Designing a minibinder for a Novosphingobium LprI family protein

The target is a lysozyme inhibitor LprI family protein from Novosphingobium.

Target sequence: MILAPLLLLAATPTQAFNDPAAPCRSASTTYDMVHCYADALGREDKALNAVYARIVRVLNGPERTGLVNAERAWVSFRDSQCSAEFALYGGGTGGPPAELVCRWKLTRERSASLRQSYGWVLKQRER

Starting binder: RRRRRFRRQYRRLYRKLRRMEPVFEEYLKENPDDNDKNAYVFHMYVVLQTKIDSARSTPRIPTDSDIEDILYKYRRRSGLSDLVERLLRVLRE

The two are predicted to dock like this:
């Protein structure tokens, strides 16, 4: 099976017409793309912060310390990986949208990971 | 206590971001037709904003050095060195 080029799947919203949550299918300039992905990232950041705060509120001291340390490590990972992807563009016009897509994807995945790992704790402890 | 100290530190950093906002706005107005450069300018602002906003979710407030490191990533981009220097002055005040 031959897949579409990875660049097409990672760099463009090729899923945009099939994914109603994808916000960037009509952007015509790099500036418009960056605005669109920045808005999408802002929503994912808020979602991550909300689920993280809910979890932290129900954890005891050692459990909270562990999650705080994991989240610090994850933030450092996200920043480093997306900076590394940004650097591949050498100052070219694709850099800003590529970094924001990277940040959007990793933030969305982190939220899902937290819900997967801590969802049962929330169900047991949250009022 | 620790929670009150955290909030004061966060508000101080947030105020620095607010003082940077007019610098970003003025720079964009100076070059309204350069879409590629302006995408970089807006991108820098978004990276700074999200760095500071993420601090709400962790107990560690970004230091001025952390913010400087972000700004330095853009220093060598053609046409942005002046903006970066203006922002560094705001950070250091």
């Amino acid at each position: 099976m031959i897949l579409a080029p990875l660049l097409l799947l990672a760099a463009t919203p090729t899923q945009a017409f099939n994914d109603p949550a994808a916000p960037c299918r009509s952007a015509s300039t790099t500036y418009d793309m960056v605005h669109c992905y920045a808005d999408a990232l802002g929503r994912e950041d808020k979602a991550l912060n909300a689920v993280y705060a809910r979890i932290v509120r129900v954890l005891n001291g050692p459990e909270r310390t562990g999650l705080v340390n994991a989240e610090r490590a994850w933030v450092s990972f996200r920043d480093s990986q997306c900076s590394a992807e940004f650097a591949l563009y050498g100052g070219g016009t694709g850099g800003p949208p590529a970094e924001l897509v990277c940040r959007w994807k990793l933030t969305r995945e982190r939220s899902a990971s937290l819900r997967q790992s801590y969802g049962w704790v929330l169900k047991q402890r949250e009022r | 206590r620790r929670r009150r100290r955290f909030r004061r530190q966060y508000r101080r950093l947030y105020r620095k971001l607010r003082r940077m906002e007019p610098v970003f706005e003025e720079y964009l107005k100076e070059n309204p037709d350069d879409n590629d450069k302006n995408a970089y300018v807006f991108h820098m602002y978004v990276v700074l904003q999200t760095k500071i906003d993420s601090a709400r979710s962790t107990p560690r407030i970004p230091t001025d050095s952390d913010i400087e490191d972000i700004l330095y990533k853009y220093r060598r981009r053609s046409g942005l060195s002046d903006l970066v220097e203006r922002l560094l002055r705001v950070l250091r005040e």

All structures and binding outcomes here are computed predictions, not measurements.

1. Q: How does the starting binder respond to D36->T/K51->Y? A: The pair is predicted to be damaging and is dropped. Originally, binder D36 rests against target T93, and binder K51 forms a salt bridge with target D79. Losing that bridge may matter, but the variant cannot be placed reliably, and neither change is tested alone.

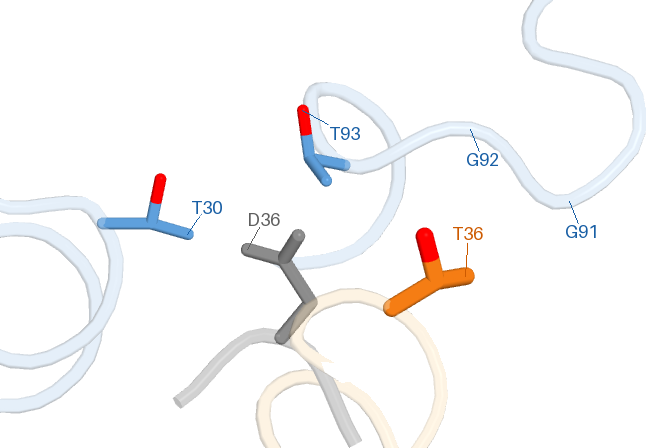
D36->T near target G91, G92 and T93, with the old side chain gray, the new one orange and target residues blue. Dashes in these pictures mark polar contacts in a single prediction; the description keeps to bonds found in a majority of the models.

2. Q: What does T58->Y do in the binder's second helix? A: The variant is expected to be a much stronger binder and becomes the baseline. Threonine only grazes target E71, whereas tyrosine lies against target Y52, E71 and V75 and hydrogen-bonds to N49. The larger side chain probably covers surface that threonine leaves unused.

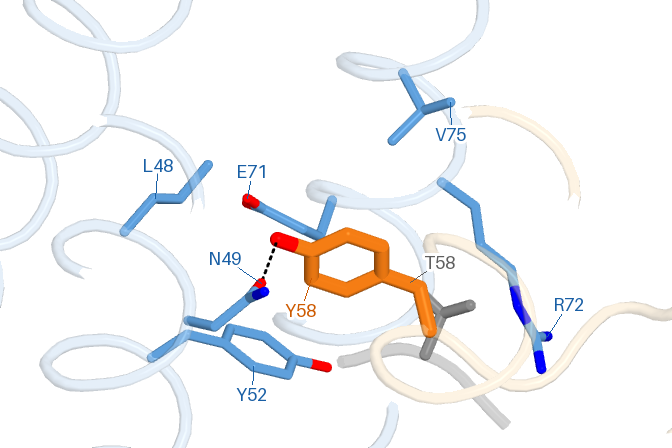
T58->Y among target N49, Y52, E71 and V75.

3. Q: What follows from R60->D in the adjoining loop? A: It gives a poorer predicted binder and is discarded. Arginine hardly meets target R72, while aspartate forms a salt bridge with it. That looks favorable, so the contacts do not explain the result.

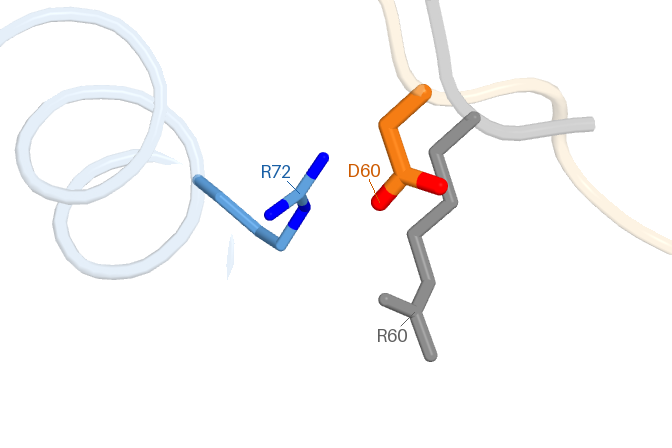
R60->D beside target R72.

4. Q: How does P59->G/K73->R fare? A: The pair is predicted to be beneficial and is kept. Binder position 59 retains its backbone hydrogen bond to target R72. In the third helix, position 73 trades a hydrogen bond to target S83 for contact with F86 and a salt bridge to E99, despite the target's positive R103 nearby. Arginine's reach or glycine's flexibility could be responsible.

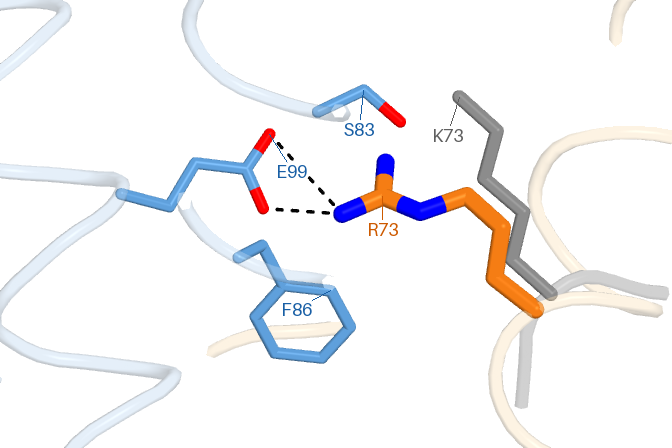
K73->R with target S83, F86 and E99.

5. Q: What happens with H43->F in the second helix? A: It is predicted to be harmful, so histidine stays. Both rings touch target F86, P96, E99 and L100, but phenylalanine cannot hydrogen-bond to E99. Bulk beside that carboxylate, without a polar partner for it, probably carries a cost.

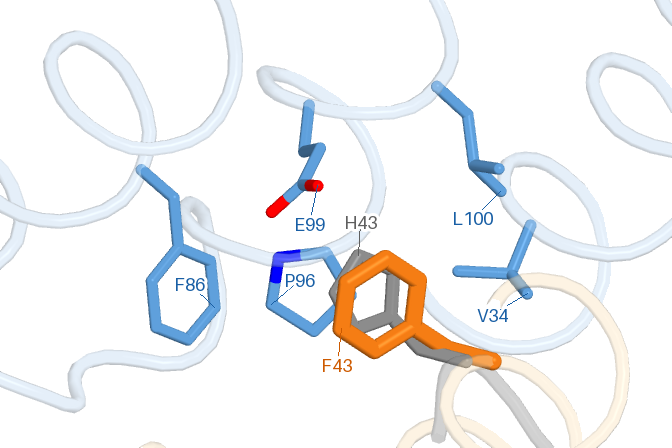
H43->F amid target F86, P96, E99 and L100.

6. Q: And T50->N, further along that helix? A: This change is predicted to be advantageous and joins the baseline. Threonine scarcely reaches the target, while asparagine hydrogen-bonds to target R78 and R103, plausibly because its amide oxygen suits arginine's donor groups. Binder S54 also gains a hydrogen bond to target R78.

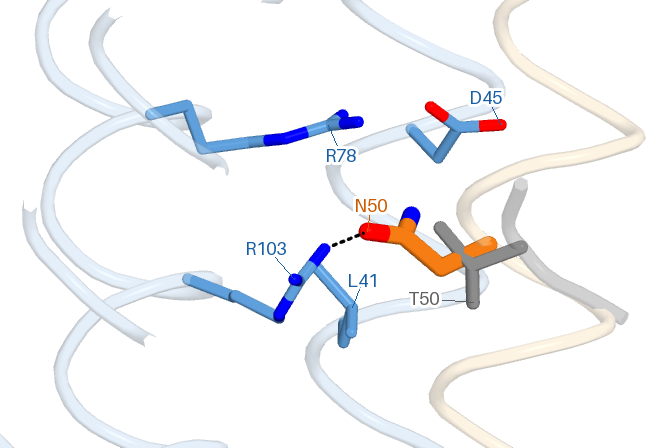
T50->N near target L41, D45, R78 and R103.

7. Q: What is the effect of F42->N/H43->L? A: A weaker binder is expected, and the baseline stands. Asparagine gives up most of phenylalanine's contact with target V34, H35 and A38. Leucine keeps histidine's neighbors but loses the hydrogen bond to target E99. Either loss could contribute.

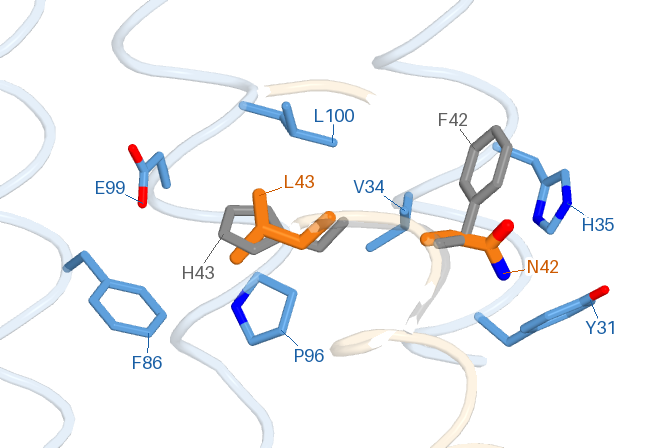
F42->N/H43->L with target V34, H35, F86 and E99.

8. Q: How does N38->K/F42->Y compare? A: The pair is predicted to be neutral and is not adopted. Lysine leans on target Y31 as asparagine does. Tyrosine preserves the ring's contacts with target V34, H35 and A38 and adds Y31, without evident benefit.

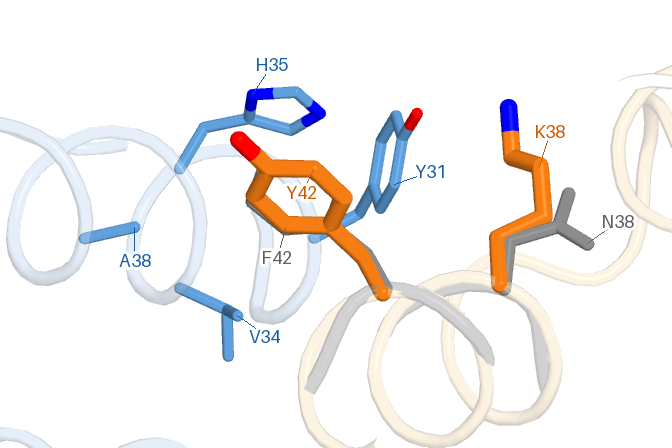
N38->K/F42->Y against target Y31, V34, H35 and A38.

9. Q: What comes of V47->L? A: It is predicted to be deleterious, so valine remains. Valine only brushes target E99, L100 and R103, while leucine presses against E99 and R103. A longer hydrocarbon may crowd these charged residues while offering them no polar partner.

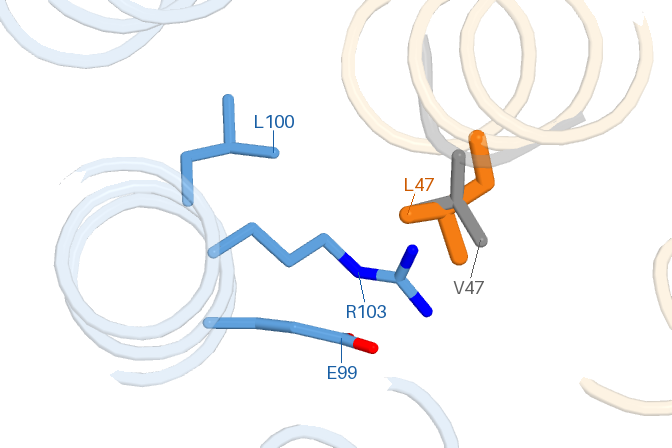
V47->L near target E99, L100 and R103.

10. Q: What does F42->Y do alone? A: It is predicted to be tolerated, with no gain, and the baseline is unchanged. Both rings cover target V34, H35 and A38, so the hydroxyl appears to add little.

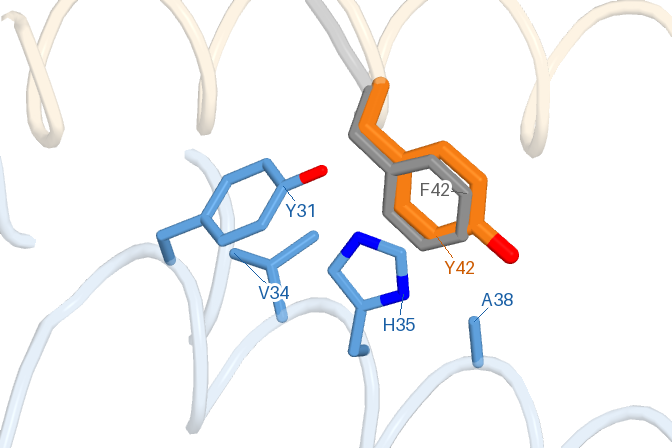
F42->Y beside target Y31, V34, H35 and A38.

11. Q: What about F42->Y/H43->G? A: This is a better predicted binder, and both changes carry forward. Glycine gives up histidine's packing and its hydrogen bond to target E99, but binder V47 now meets target E99 and R103, and binder L28 and Y42 reach target Y31. Since F42->Y alone is neutral, the gain points to glycine. Perhaps position 43 is cramped: histidine partly offsets its bulk with a hydrogen bond, phenylalanine and leucine cannot, and glycine lets the helix settle.

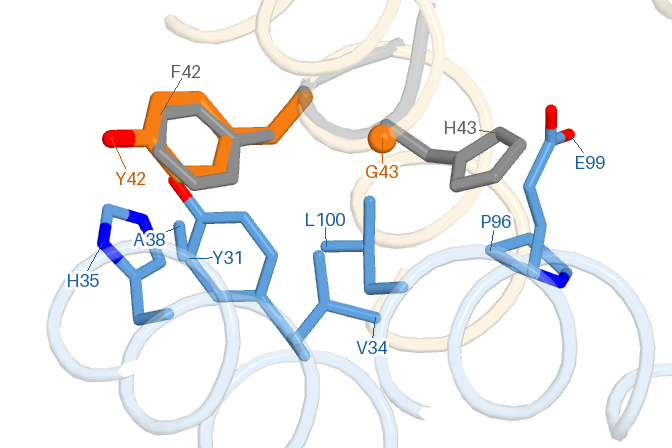
F42->Y/H43->G with target Y31, H35, E99 and L100.

12. Q: Where does N38->E/A39->K lead? A: The variant is expected to be a weaker binder and is set aside. Glutamate adds a hydrogen bond to target Y31, and lysine adds contact with target T93. However, binder L28 and Y42 lose target Y31, and binder N35 loses target T29, suggesting that the local gains disturb the surrounding fit.

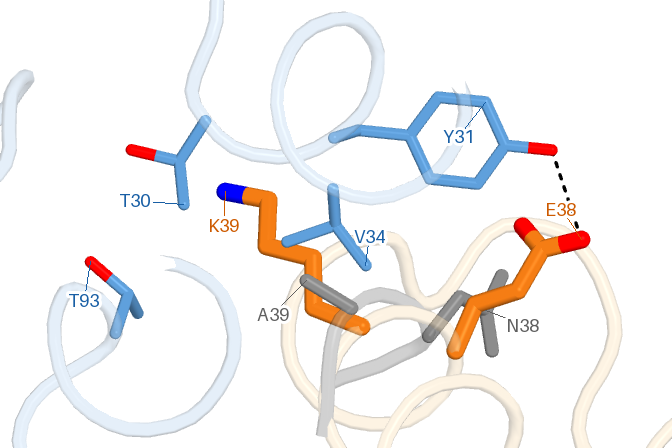
N38->E/A39->K near target T30, Y31, V34 and T93.

13. Q: How does the binder take Y40->W/R60->H? A: The changes are predicted to be harmless but bring no gain and are not kept. Tryptophan still contacts target F86, G91 and P96, yet loses tyrosine's hydrogen bonds to the G91 and G92 backbone. Histidine gains contact with target R72 and V75 and a hydrogen bond to S76. These effects may cancel.

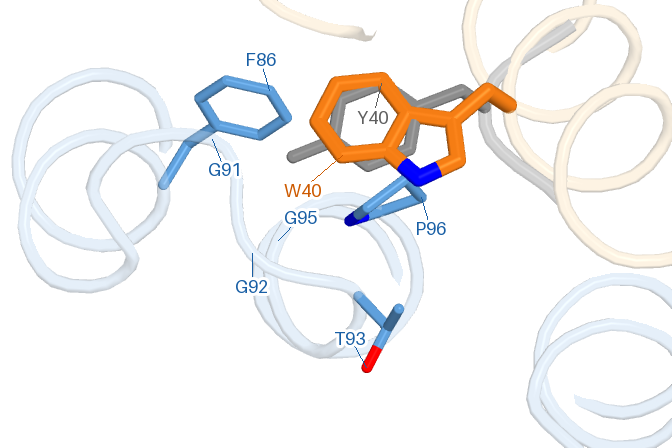
Y40->W by target F86, G91, G92 and P96.

14. Q: What results from K51->R? A: The prediction is neutral, and lysine stays. Arginine touches target V75 and maintains the salt bridge to target D79, so either positive side chain seems to serve.

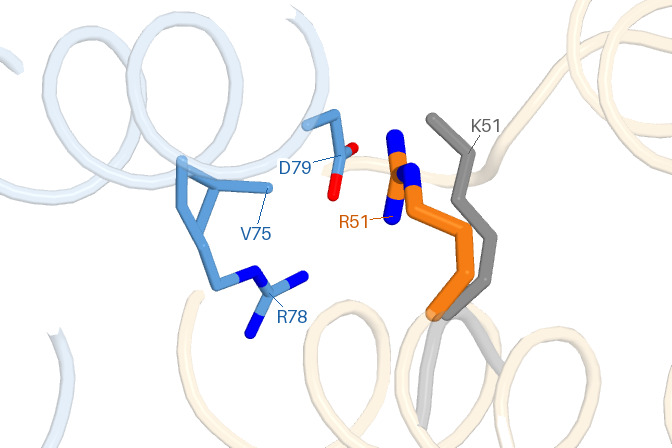
K51->R with target V75, R78 and D79.

15. Q: How does Y42->K/R73->A turn out? A: It is expected to bind about as well as the baseline, which stays. Lysine lies along target Y31 and V34, leaving H35 and A38. Alanine retains target F86 but loses the bonds to S83 and E99. It also removes a positive charge near target R103, which may compensate.

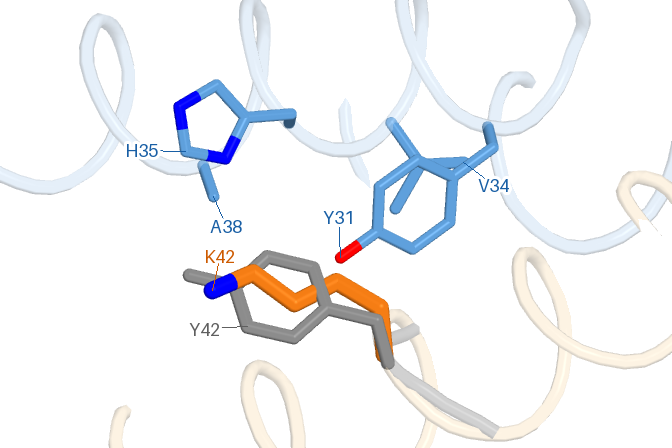
Y42->K beside target Y31, V34, H35 and A38.

16. Q: What does Y58->I/Y74->F do? A: The pair is predicted to be tolerated, without displacing the baseline. Isoleucine loses target N49 and Y52 but sits against E71, R72 and V75, while binder S57 picks up target Y52. Phenylalanine keeps only target F86, losing P96 and the hydrogen bond to E99. Packing may matter more than either tyrosine's hydroxyl.

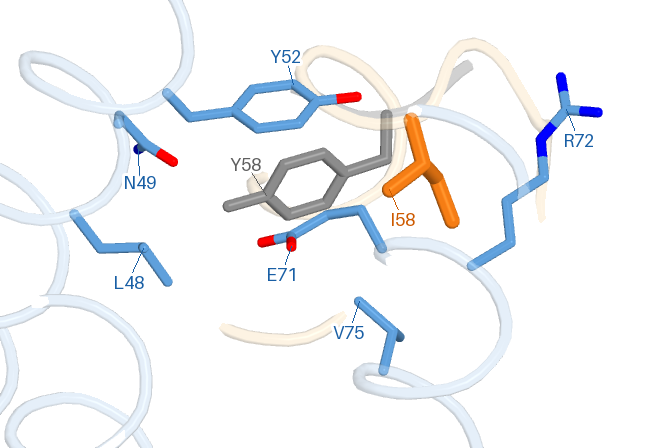
Y58->I among target Y52, E71, R72 and V75.

17. Q: What happens with V47->G/D53->H? A: The result is a poorer predicted binder, and neither change is retained. Glycine loses valine's packing against target E99 and R103. Histidine removes a negative charge near target D45 but makes little contact. The lost packing plausibly outweighs that relief, though neither change is isolated.

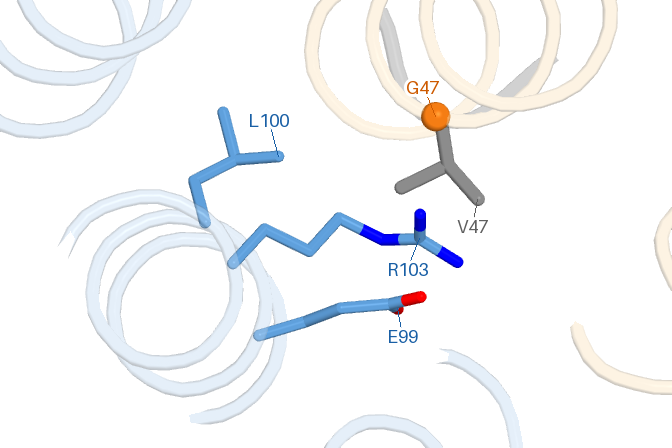
V47->G near target E99, L100 and R103.

18. Q: How does N35->Q/Y42->M perform? A: It is predicted to be neutral, leaving the baseline in place. Glutamine keeps target T29 but loses Y31, while methionine touches target Y31 and V34 and gives up H35 and A38. Binder position 42 again appears to accept a long side chain without a ring.

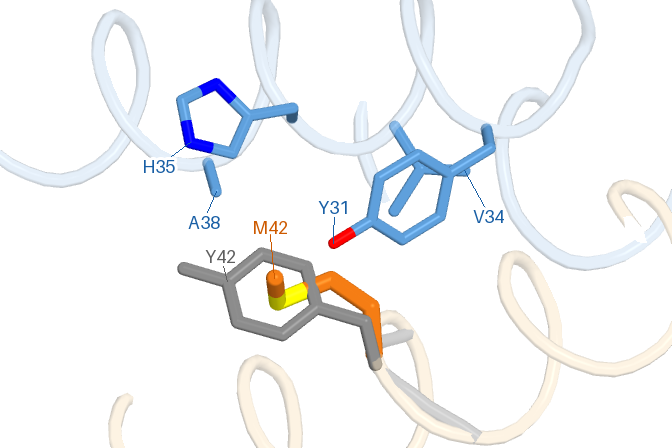
Y42->M against target Y31, V34, H35 and A38.

19. Q: What is the effect of G43->E/N50->K? A: The pair is predicted to be severely damaging and is rejected. No dependable bound structure emerges, so any explanation rests on the baseline. Glutamate would restore bulk near the target's negative E99. Lysine would replace asparagine's hydrogen bonds to target R78 and R103 with a repelling positive charge.

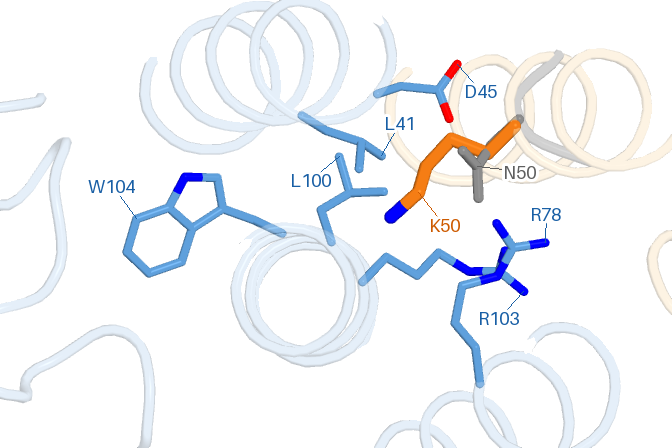
N50->K laid onto the baseline's pose, near target L41, D45, R78 and R103.

The best design comes from round 11. It carries F42->Y/H43->G/T50->N/T58->Y/P59->G/K73->R, has a confidently modelled interface, and is expected to be a far stronger binder than the start.

Final binder: RRRRRFRRQYRRLYRKLRRMEPVFEEYLKENPDDNDKNAYVYGMYVVLQNKIDSARSYGRIPTDSDIEDILYRYRRRSGLSDLVERLLRVLRE

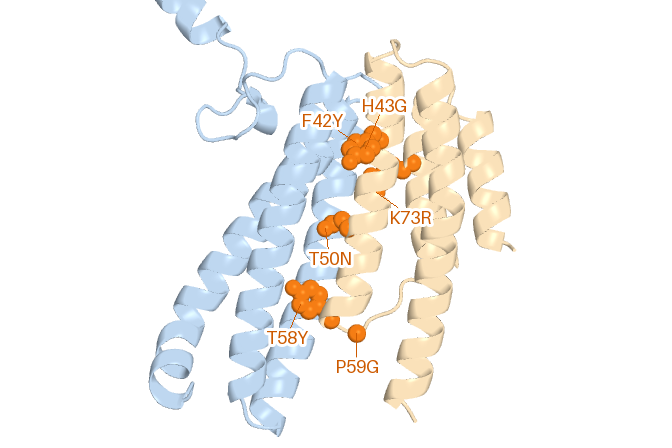
The whole final complex, with the target pale blue, the binder pale orange and side chains that differ from the start as orange spheres.

The predictions favor an interface carried mainly by the binder's second helix. Position 58 wants a sizeable side chain against target E71 and V75: tyrosine gives the largest gain, and isoleucine appears acceptable. Position 50 favors a neutral hydrogen-bond acceptor facing target R78 and R103, and position 51 suits a positive charge facing target D79. Of the residues tried, glycine does best at binder position 43 and valine at 47.

Binder position 40 places an aromatic ring against target F86 and P96, while position 42 accepts rings or long side chains near target Y31 and V34. Binder R73 and Y74 add contacts with target F86 and E99, though their polar bonds appear dispensable. The predictions disfavor hydrophobic bulk at binder position 43, leucine at 47 and aspartate at 60. On the weaker evidence of paired changes, they also discourage glutamate at 43 with lysine at 50, glutamate at 38 with lysine at 39, and removing the charge at 51 or the side chain at 47.